Client: The target is phage protein GP46 from Methyloversatilis, possibly a single domain of it.

Target sequence: MQPRIDPATGQYDGTRIGHLGNAVWLRIMTPLGSWWARPDVGSRLHELQRQKSLPRVASLAEQYARQALADLVSSGRAQSVAATATLNAGRLDLNVTVIDGTGRAWSYPFTQVLH

Starting antibody Fv: VH: QVQLQQSGAELVRPGASVTLSCKASGYPFFYLDIHWVKQTPVHGLEWIGTIYPLDDYIAYNQKFKGKAILTAGKSSSTAYMELRSLTSEDSAVYYCTGRKYYLDYWGQGTLVTVSA VL: DVVMTQTPLSLPVSLGDQASISCRSSQSLLNLDGINLLHWYLQKPGQSPNLLIYKASDRASGVPDRFSGSGSGTDFTLKISRVEAEDLGVYFCSQSFNIPFTFGGGTKLEIK

The predicted pose of the binder on its target:
């Protein structure tokens, strides 16, 4: 029930997770500047691949994720966005939390963002 | 510089529909969050809804859901708002705005007059 | 819906006076990142609204520094340190925290 074409299901907040999820995924997974028609869309996360051993790599990943998602807040589609990164056994995982325009929270995990 | 050019004034009969347009220039259209706002002396400024072409995102003020239908032509850099089943309460100035980051830019407005 | 209440409704001033406009919201507009999603607009006679202040206190491009915004949460203030003739019009506050976005009823700044 991610499509907005069926508003009668009573999943307006839940159904919108698919729409915001796609927006989050696009911004996180697209390397910033790599999409010539859309150079402002994307994240700098790919820059961290050569820097995986840095002590501050998790905080940089969080910063780059928040930067990539900032337009969701400025456009009013989200009240806030947050990103937490954890380093587990040499893998960097990212969790994005979005508070949508109705105040409902959604969580979007990204495993092995840097490998 | 973002610029929004709206379609001209409309004089329409009750029960008809009208489509207003908002053409963007000076910035890539699909990066603009396009909002529509109604202004009347009685109710002031009322947010109708938004369309964000990049993500195909649409949200409506519940008050206007079913009254207003938002669409966009990405190749023409134009946003559209259809107002259905017009009544005298739909007489207003209608603005489109384009938002880039927190900065928004307003079209000149389109006067819609619903008269028998 | 978030109700936005502006006071005063009309504010007559002499040129050079300080002007102060209040906006109160029915719920907090401060998000979890510490951003107040409250904005100020000026609509000059015969024109569309134009953005003056965003995020409660940040001036939009080209807005003179005699305009300042302050406040947090539910109470916000727009101040004009020295009113000029070009400042005449109707001022609106607006919130982008919750859908639907809502506007204050406006404050008309006019010369005595």
């Amino acid at each position: 029930m991610q499509p907005r074409i069926d508003p009668a299901t009573g999943q307006y907040d839940g159904t919108r997770i698919g729409h915001l999820g796609n927006a989050v995924w696009l911004r996180i997974m697209t390397p910033l500047g790599s999409w010539w028609a859309r150079p402002d869309v994307g994240s700098r996360l790919h820059e961290l691949q050569r820097q995986k051993s840095l002590p501050r790599v998790a905080s940089l990943a969080e910063q780059y994720a928040r930067q990539a998602l900032a337009d969701l807040v400025s456009s009013g589609r989200a009240q806030s966005v947050a990103a937490t990164a954890t380093l587990n056994a040499g893998r960097l995982d990212l969790n994005v939390t979005v508070i949508d325009g109705t105040g409902r929270a959604w969580s979007y995990p990204f495993t092995q963002v840097l490998h | 510089q973002v610029q929004l050019q709206q379609s001209g004034a409309e004089l329409v009969r009750p029960g008809a529909s009208v489509t207003l347009s908002c053409k963007a220039s000076g910035y890539p259209f699909f990066y603009l969050d396009i909002h529509w706002v109604k202004q009347t002396p009685v109710h002031g400024l009322e947010w109708i809804g938004t369309i964000y072409p990049l993500d195909d995102y649409i949200a409506y003020n519940q008050k206007f859901k079913g009254k207003a239908i938002l669409t966009a032509g990405k190749s023409s850099s134009t946003a559209y708002m259809e107002l259905r089943s017009l009544t005298s309460e739909d007489s207003a100035v209608y603005y489109c705005t384009g938002r880039k980051y927190y900065l928004d830019y307003w079209g000149q407005g389109t006067l819609v007059t619903v008269s028998a | 819906d978030v109700v936005m209440t502006q006071t005063p409704l009309s504010l007559p001033v002499s040129l050079g006076d300080q002007a102060s406009i209040s906006c109160r919201s029915s719920q907090s507009l401060l998000n979890l990142d510490g951003i107040n999603l409250l904005h100020w607009y000026l609509q000059k006679p015969g024109q569309s609204p134009n953005l003056l202040i965003y995020k409660a206190s940040d001036r939009a491009s080209g807005v003179p520094d005699r305009f300042s915004g302050s406040g947090s949460g539910t109470d916000f203030t727009l101040k004009i340190s020295r009113v000029e003739a070009e400042d005449l019009g109707v001022y609106f506050c607006s919130q982008s925290f919750n859908i639907p976005f809502t506007f204050g009823g406006g404050t008309k700044l006019e010369i005595k």

Consultant: Every structure and binding effect discussed here is computed, and none is measured.

Client: Numbering sequentially along each chain, with H: for heavy, L: for light and no prefix for the target, tell me whether H:Y57E affects binding.

Consultant: It doesn't appear to, in the predictions. Neither the starting design nor this CDR-H2 mutant docks reliably, so there are no contacts to compare. The start remains the baseline.

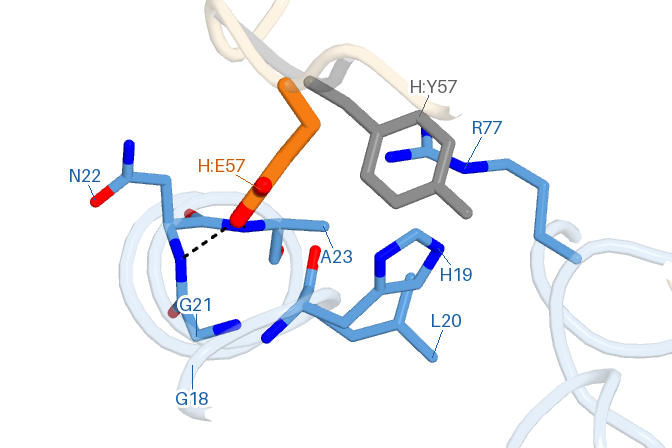
H:Y57E near target A23 and R77, with the old binder overlaid on the new complex; the old side chain is gray, the new one orange and target residues blue. Each close-up shows one of several predicted models, with close polar atoms joined by dashes; some don't hold up in repeat predictions, and the text doesn't count them.

Client: How does L:N31G fare against the baseline?

Consultant: It is predicted to fare worse. Glycine removes an amide side chain from CDR-L1 and makes the backbone more flexible. Either could matter, but both complexes are too uncertain to tell.

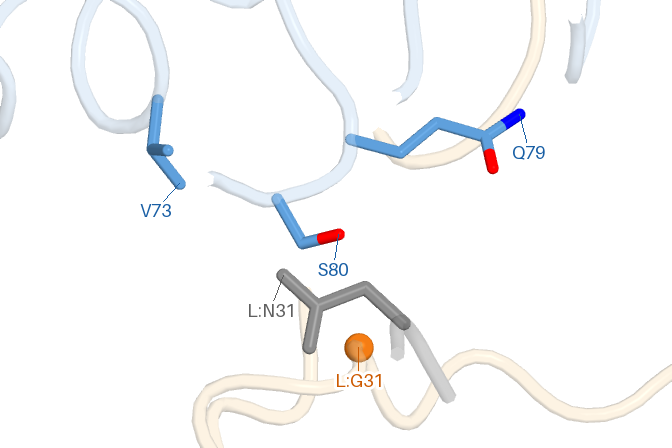
L:N31G with target V73, Q79 and S80.

Client: Say what L:N31Y does to the interaction.

Consultant: It loosens the modelled interaction, again with no dependable placement on the target. Since both a smaller and a larger residue do worse, the asparagine itself may be useful.

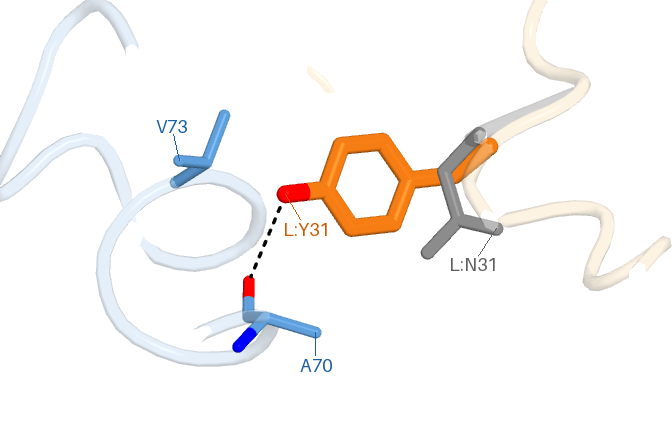
L:N31Y near target A70 and V73, with the old binder overlaid on the new complex.

Client: Does H:D55E reduce binding?

Consultant: No, predicted binding holds. The baseline's contacts are unresolved, whereas this CDR-H2 glutamate lies against A23 and forms salt bridges with R27 and R77. An acid looks at home among these arginines, but the longer one brings no clear gain, so the aspartate stays.

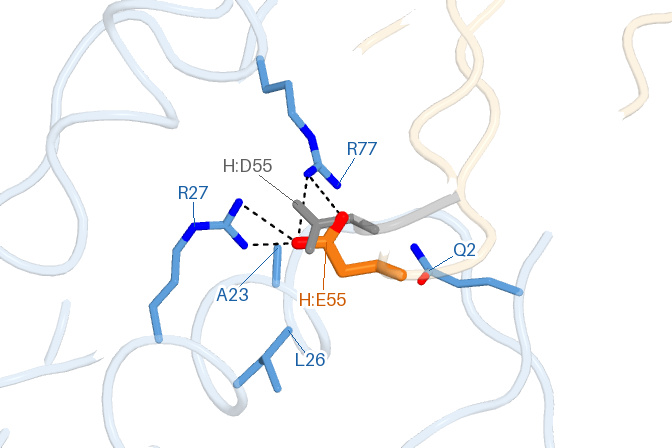
H:D55E with target A23, R27 and R77.

Client: Does H:Y102D affect how the antibody binds?

Consultant: It seems to: predicted binding weakens. A large aromatic side chain in CDR-H3 becomes a small charged one. Neither version settles convincingly on the target, so contacts cannot explain the loss.

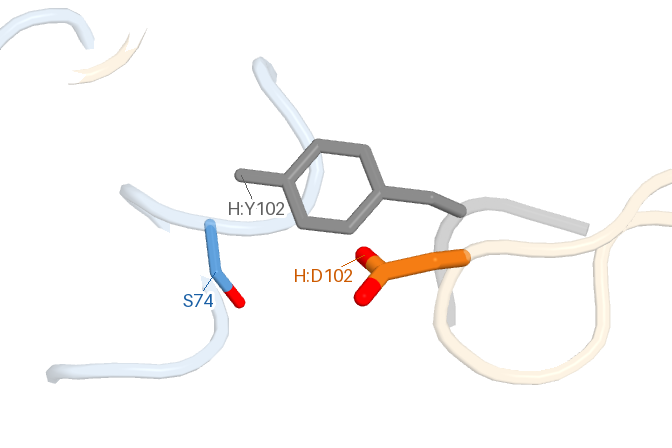
H:Y102D near target S74, with the old binder overlaid on the new complex.

Client: How does H:K100Y compare with the baseline?

Consultant: It fares far better in the predictions and becomes the new baseline. The lysine version has no reliable docking, while the tyrosine, in CDR-H3, hydrogen-bonds to D40 in a target loop. That loop also carries R38, so a neutral hydrogen-bond donor may suit it better than another positive charge.

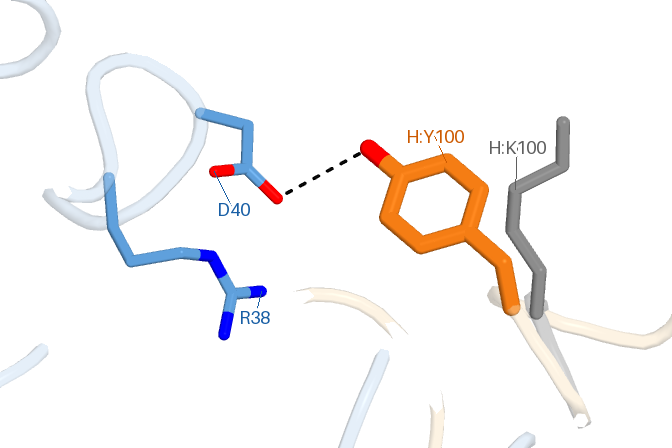
H:K100Y with target R38 and D40.

Client: What does L:L32E do to the interaction?

Consultant: It loosens it greatly, by computation. In the baseline, this CDR-L1 leucine rests against S80, on a target strand, and hydrogen-bonds to it through its own backbone. With glutamate, the complex is no longer well defined. A carboxylate is costly to shield from water, which may make it a poor substitute in that close fit.

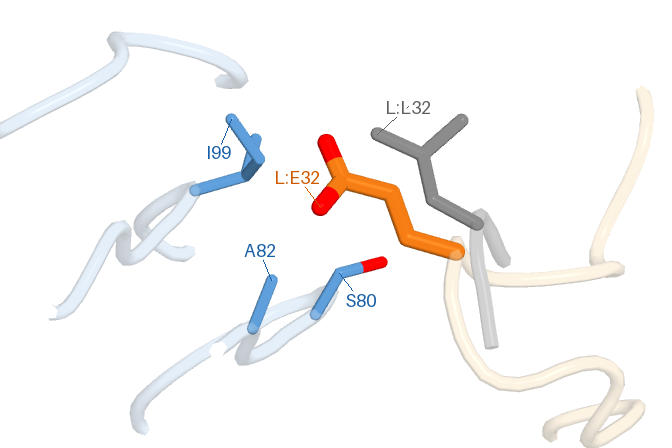
L:L32E near target S80 and I99, with the mutant overlaid on the baseline complex.

Client: Does H:Y31H reduce binding?

Consultant: Yes, the predicted drop is large. The CDR-H1 tyrosine lies against both R38 and D40. Histidine keeps the R38 contact and adds a hydrogen bond there, but loses D40.

Elsewhere, H:D33 gains a hydrogen bond to S75 and a salt bridge with R77, and H:D55 meets A23. However, H:Y52 loses its bond to the S75 backbone, H:L54 leaves V41, and L:L32 loses its backbone bond to S80. The larger ring may help seat the whole antibody, and the new polar contacts apparently don't compensate.

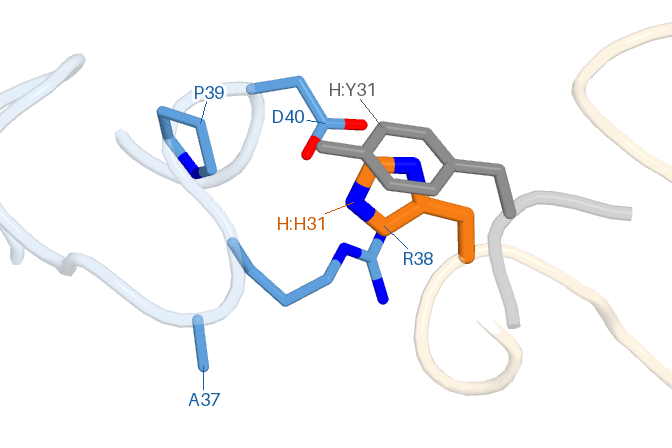
H:Y31H with target R38, P39 and D40.

Client: Tell me whether H:Y101K affects binding.

Consultant: It seems to: modelled binding improves, and this mutant becomes the baseline. The CDR-H3 tyrosine sits against D71 and S74, while lysine only grazes S74. Meanwhile, the H:D55 backbone gains a hydrogen bond to Q2. A positive charge near D71 could help, but no salt bridge appears, so the local contacts leave the gain largely unexplained.

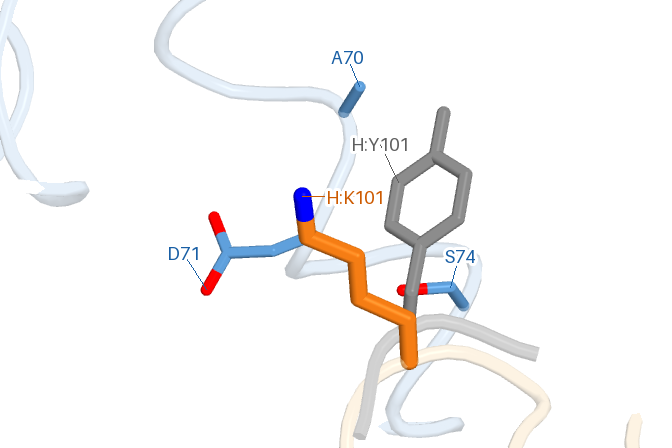
H:Y101K with target A70, D71 and S74.

Client: Briefly, how does L:F97Y fare?

Consultant: Far worse than the baseline, the predictions say. This CDR-L3 phenylalanine leans on Q79 and hydrogen-bonds to it through its backbone. Tyrosine still touches Q79, but the bond disappears. Making room for the extra hydroxyl may nudge the backbone out of line.

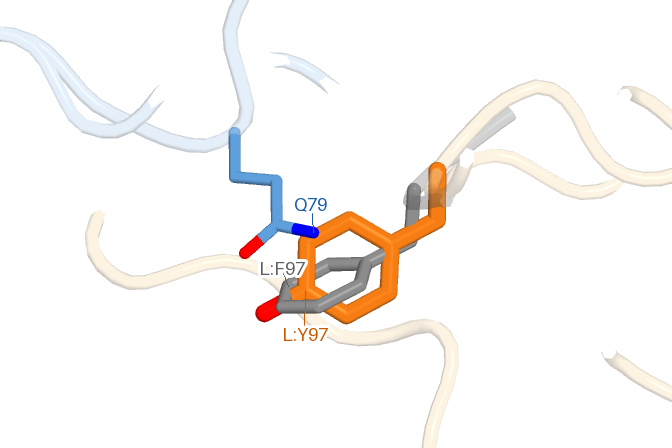
L:F97Y with target Q79.

Client: Say what H:D33H does to the interaction.

Consultant: It is expected to loosen it. The CDR-H1 aspartate only brushes S75, whereas histidine presses against S75 and R77, and the antibody shifts on the target. H:Y52 gains a hydrogen bond to R38 but loses its bond to the S75 backbone and its contact with R77, and H:L54 leaves L26. The ring seems to displace a better-placed neighbor.

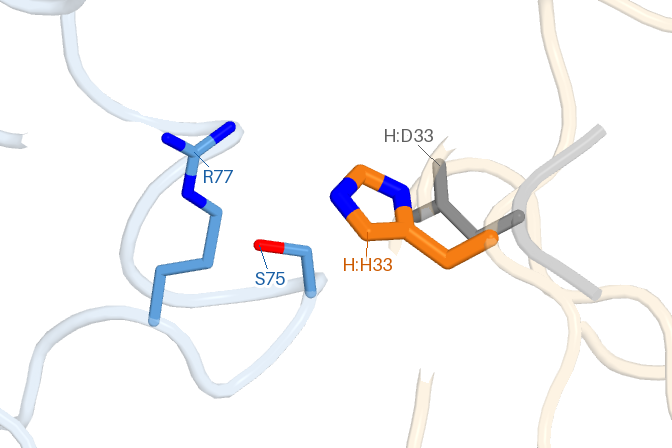
H:D33H with target S75 and R77.

Client: Does L:D33N reduce binding?

Consultant: No, it increases predicted binding and joins the baseline. The aspartate, in CDR-L1, makes only glancing contact with S80 and V81. Asparagine settles against S80 and hydrogen-bonds to the V81 backbone. The two are nearly the same size, but the amide can donate a hydrogen bond and carries no charge, which plausibly suits an exposed strand backbone.

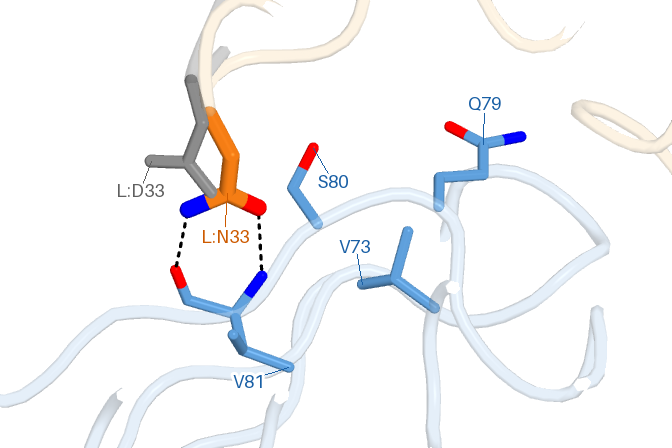
L:D33N with target Q79, S80 and V81.

Client: On this baseline, does L:L32E affect binding?

Consultant: It seems to: computed binding weakens. Leucine's packing and backbone bond with S80 give way to faint glutamate contacts with S80 and I99, although L:N31 now reaches S80. The complex stays defined this time, but both backgrounds favor leucine, perhaps because a charge sits poorly beside the nonpolar I99.

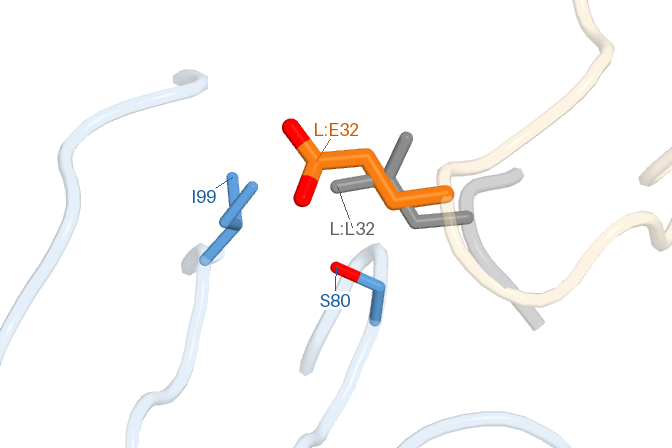
L:L32E with target S80 and I99.

Client: And how does L:N31Y fare against the current baseline?

Consultant: It is predicted to fare far worse. The asparagine nestles against Q79 and hydrogen-bonds to its backbone, while the tyrosine mutant cannot be placed with confidence. This suggests a reading of the earlier losses too: glycine lacks the amide, and tyrosine is probably too bulky to stand in for it.

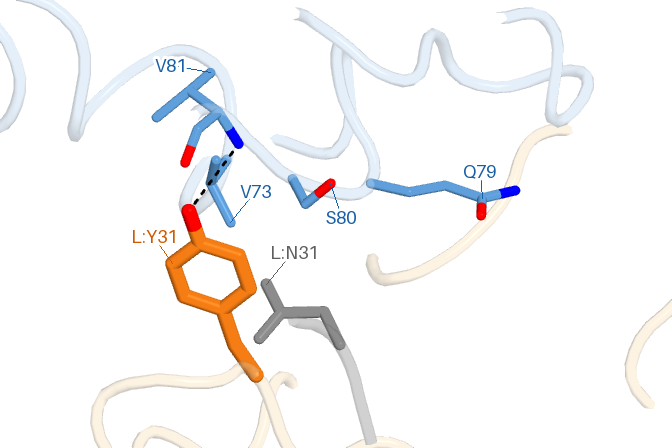
L:N31Y with target V73, Q79, S80 and V81.

Client: What does H:L103K do to the interaction?

Consultant: Nothing notable; the modelled interaction holds. Neither side chain at this CDR-H3 position touches the target consistently, which probably explains why such a different residue is tolerated. The baseline keeps leucine.

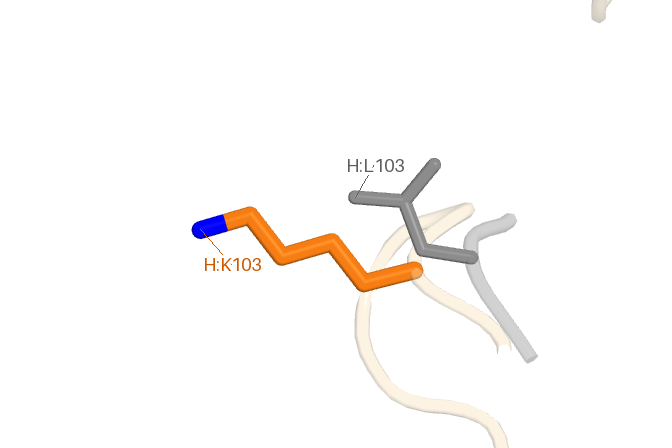
H:L103K, with no target residue close enough to be drawn.

Client: Does L:N33L reduce binding?

Consultant: Yes, sharply, in the predictions. Asparagine's contact with S80 and its bond to the V81 backbone give way to a complex with no reliable arrangement. Leucine is similar in size and also neutral, but its side chain cannot hydrogen-bond. Taken with the aspartate result, this suggests the position needs a donor, and that removing the charge is not enough.

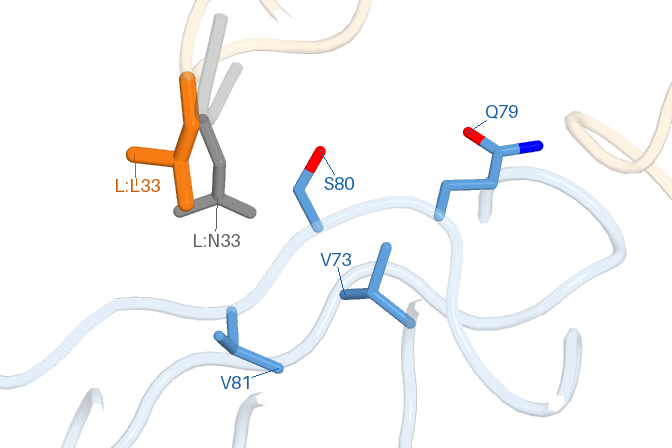
L:N33L near target S80 and V81, with the mutant overlaid on the baseline complex.

Client: Tell me whether H:D55N affects binding.

Consultant: It seems to: predicted binding weakens greatly. The aspartate forms a salt bridge with R77 and a backbone hydrogen bond to Q2, and with asparagine the docking becomes uncertain. The shape hardly changes, and glutamate is tolerated in the starting design, so the negative charge is probably what counts. The swap that helps beside a strand backbone hurts beside an arginine.

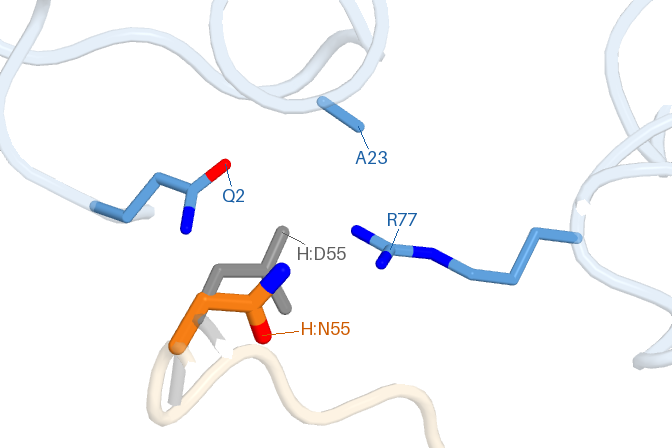
H:D55N near target Q2, A23 and R77, with the mutant overlaid on the baseline complex.

Client: Which design comes out best overall?

Consultant: The one carrying H:K100Y+H:Y101K+L:D33N. It is predicted to bind far better than the start, though its modelled interface is only moderately certain.

Final sequence: VH: QVQLQQSGAELVRPGASVTLSCKASGYPFFYLDIHWVKQTPVHGLEWIGTIYPLDDYIAYNQKFKGKAILTAGKSSSTAYMELRSLTSEDSAVYYCTGRYKYLDYWGQGTLVTVSA VL: DVVMTQTPLSLPVSLGDQASISCRSSQSLLNLNGINLLHWYLQKPGQSPNLLIYKASDRASGVPDRFSGSGSGTDFTLKISRVEAEDLGVYFCSQSFNIPFTFGGGTKLEIK

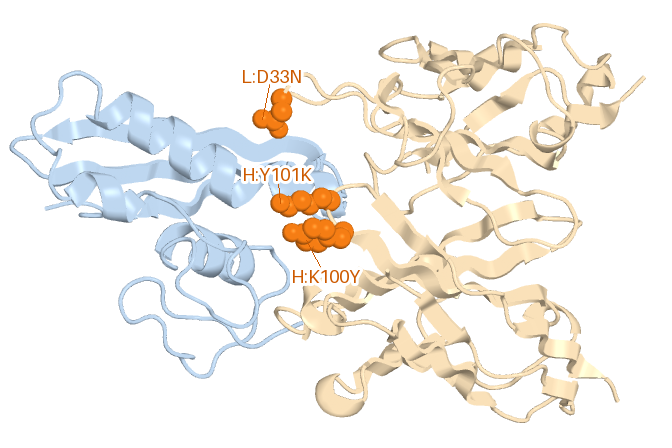
The whole final complex, with the target pale blue, the binder pale orange and the side chains that differ from the start as orange spheres.

Client: What does this target want from a binder?

Consultant: The predictions favor a grip on three neighboring regions. At the loop from W35 to V41, they favor aromatic and nonpolar side chains. H:Y31 covers R38 and D40, H:Y100 hydrogen-bonds to D40, and H:F30 and H:L54 lie against W35 and R38.

Around S74 to R77, they favor an acid at H:55 to pair with R77, and a small residue at H:33 that leaves H:Y52 room to bond with the S75 backbone. H:Y102 rests on S74, and lysine does better than tyrosine at H:101, for unclear reasons.

Along the strand from Q79 to V81, they favor neutral residues that support hydrogen bonds involving backbone atoms. The compact amides L:N31 and L:N33 bond to the target's backbone, while L:L32 and L:F97 pack closely and bond through their own.

The predictions argue against acids at L:32, L:33 or H:102, extra bulk at L:31, L:97 or H:33, histidine at H:31, and removing the amides at L:31 and L:33 or the charge at H:55. They also show that a new contact can come with weaker predicted binding when others are lost, so each mutation is best judged across the whole interface.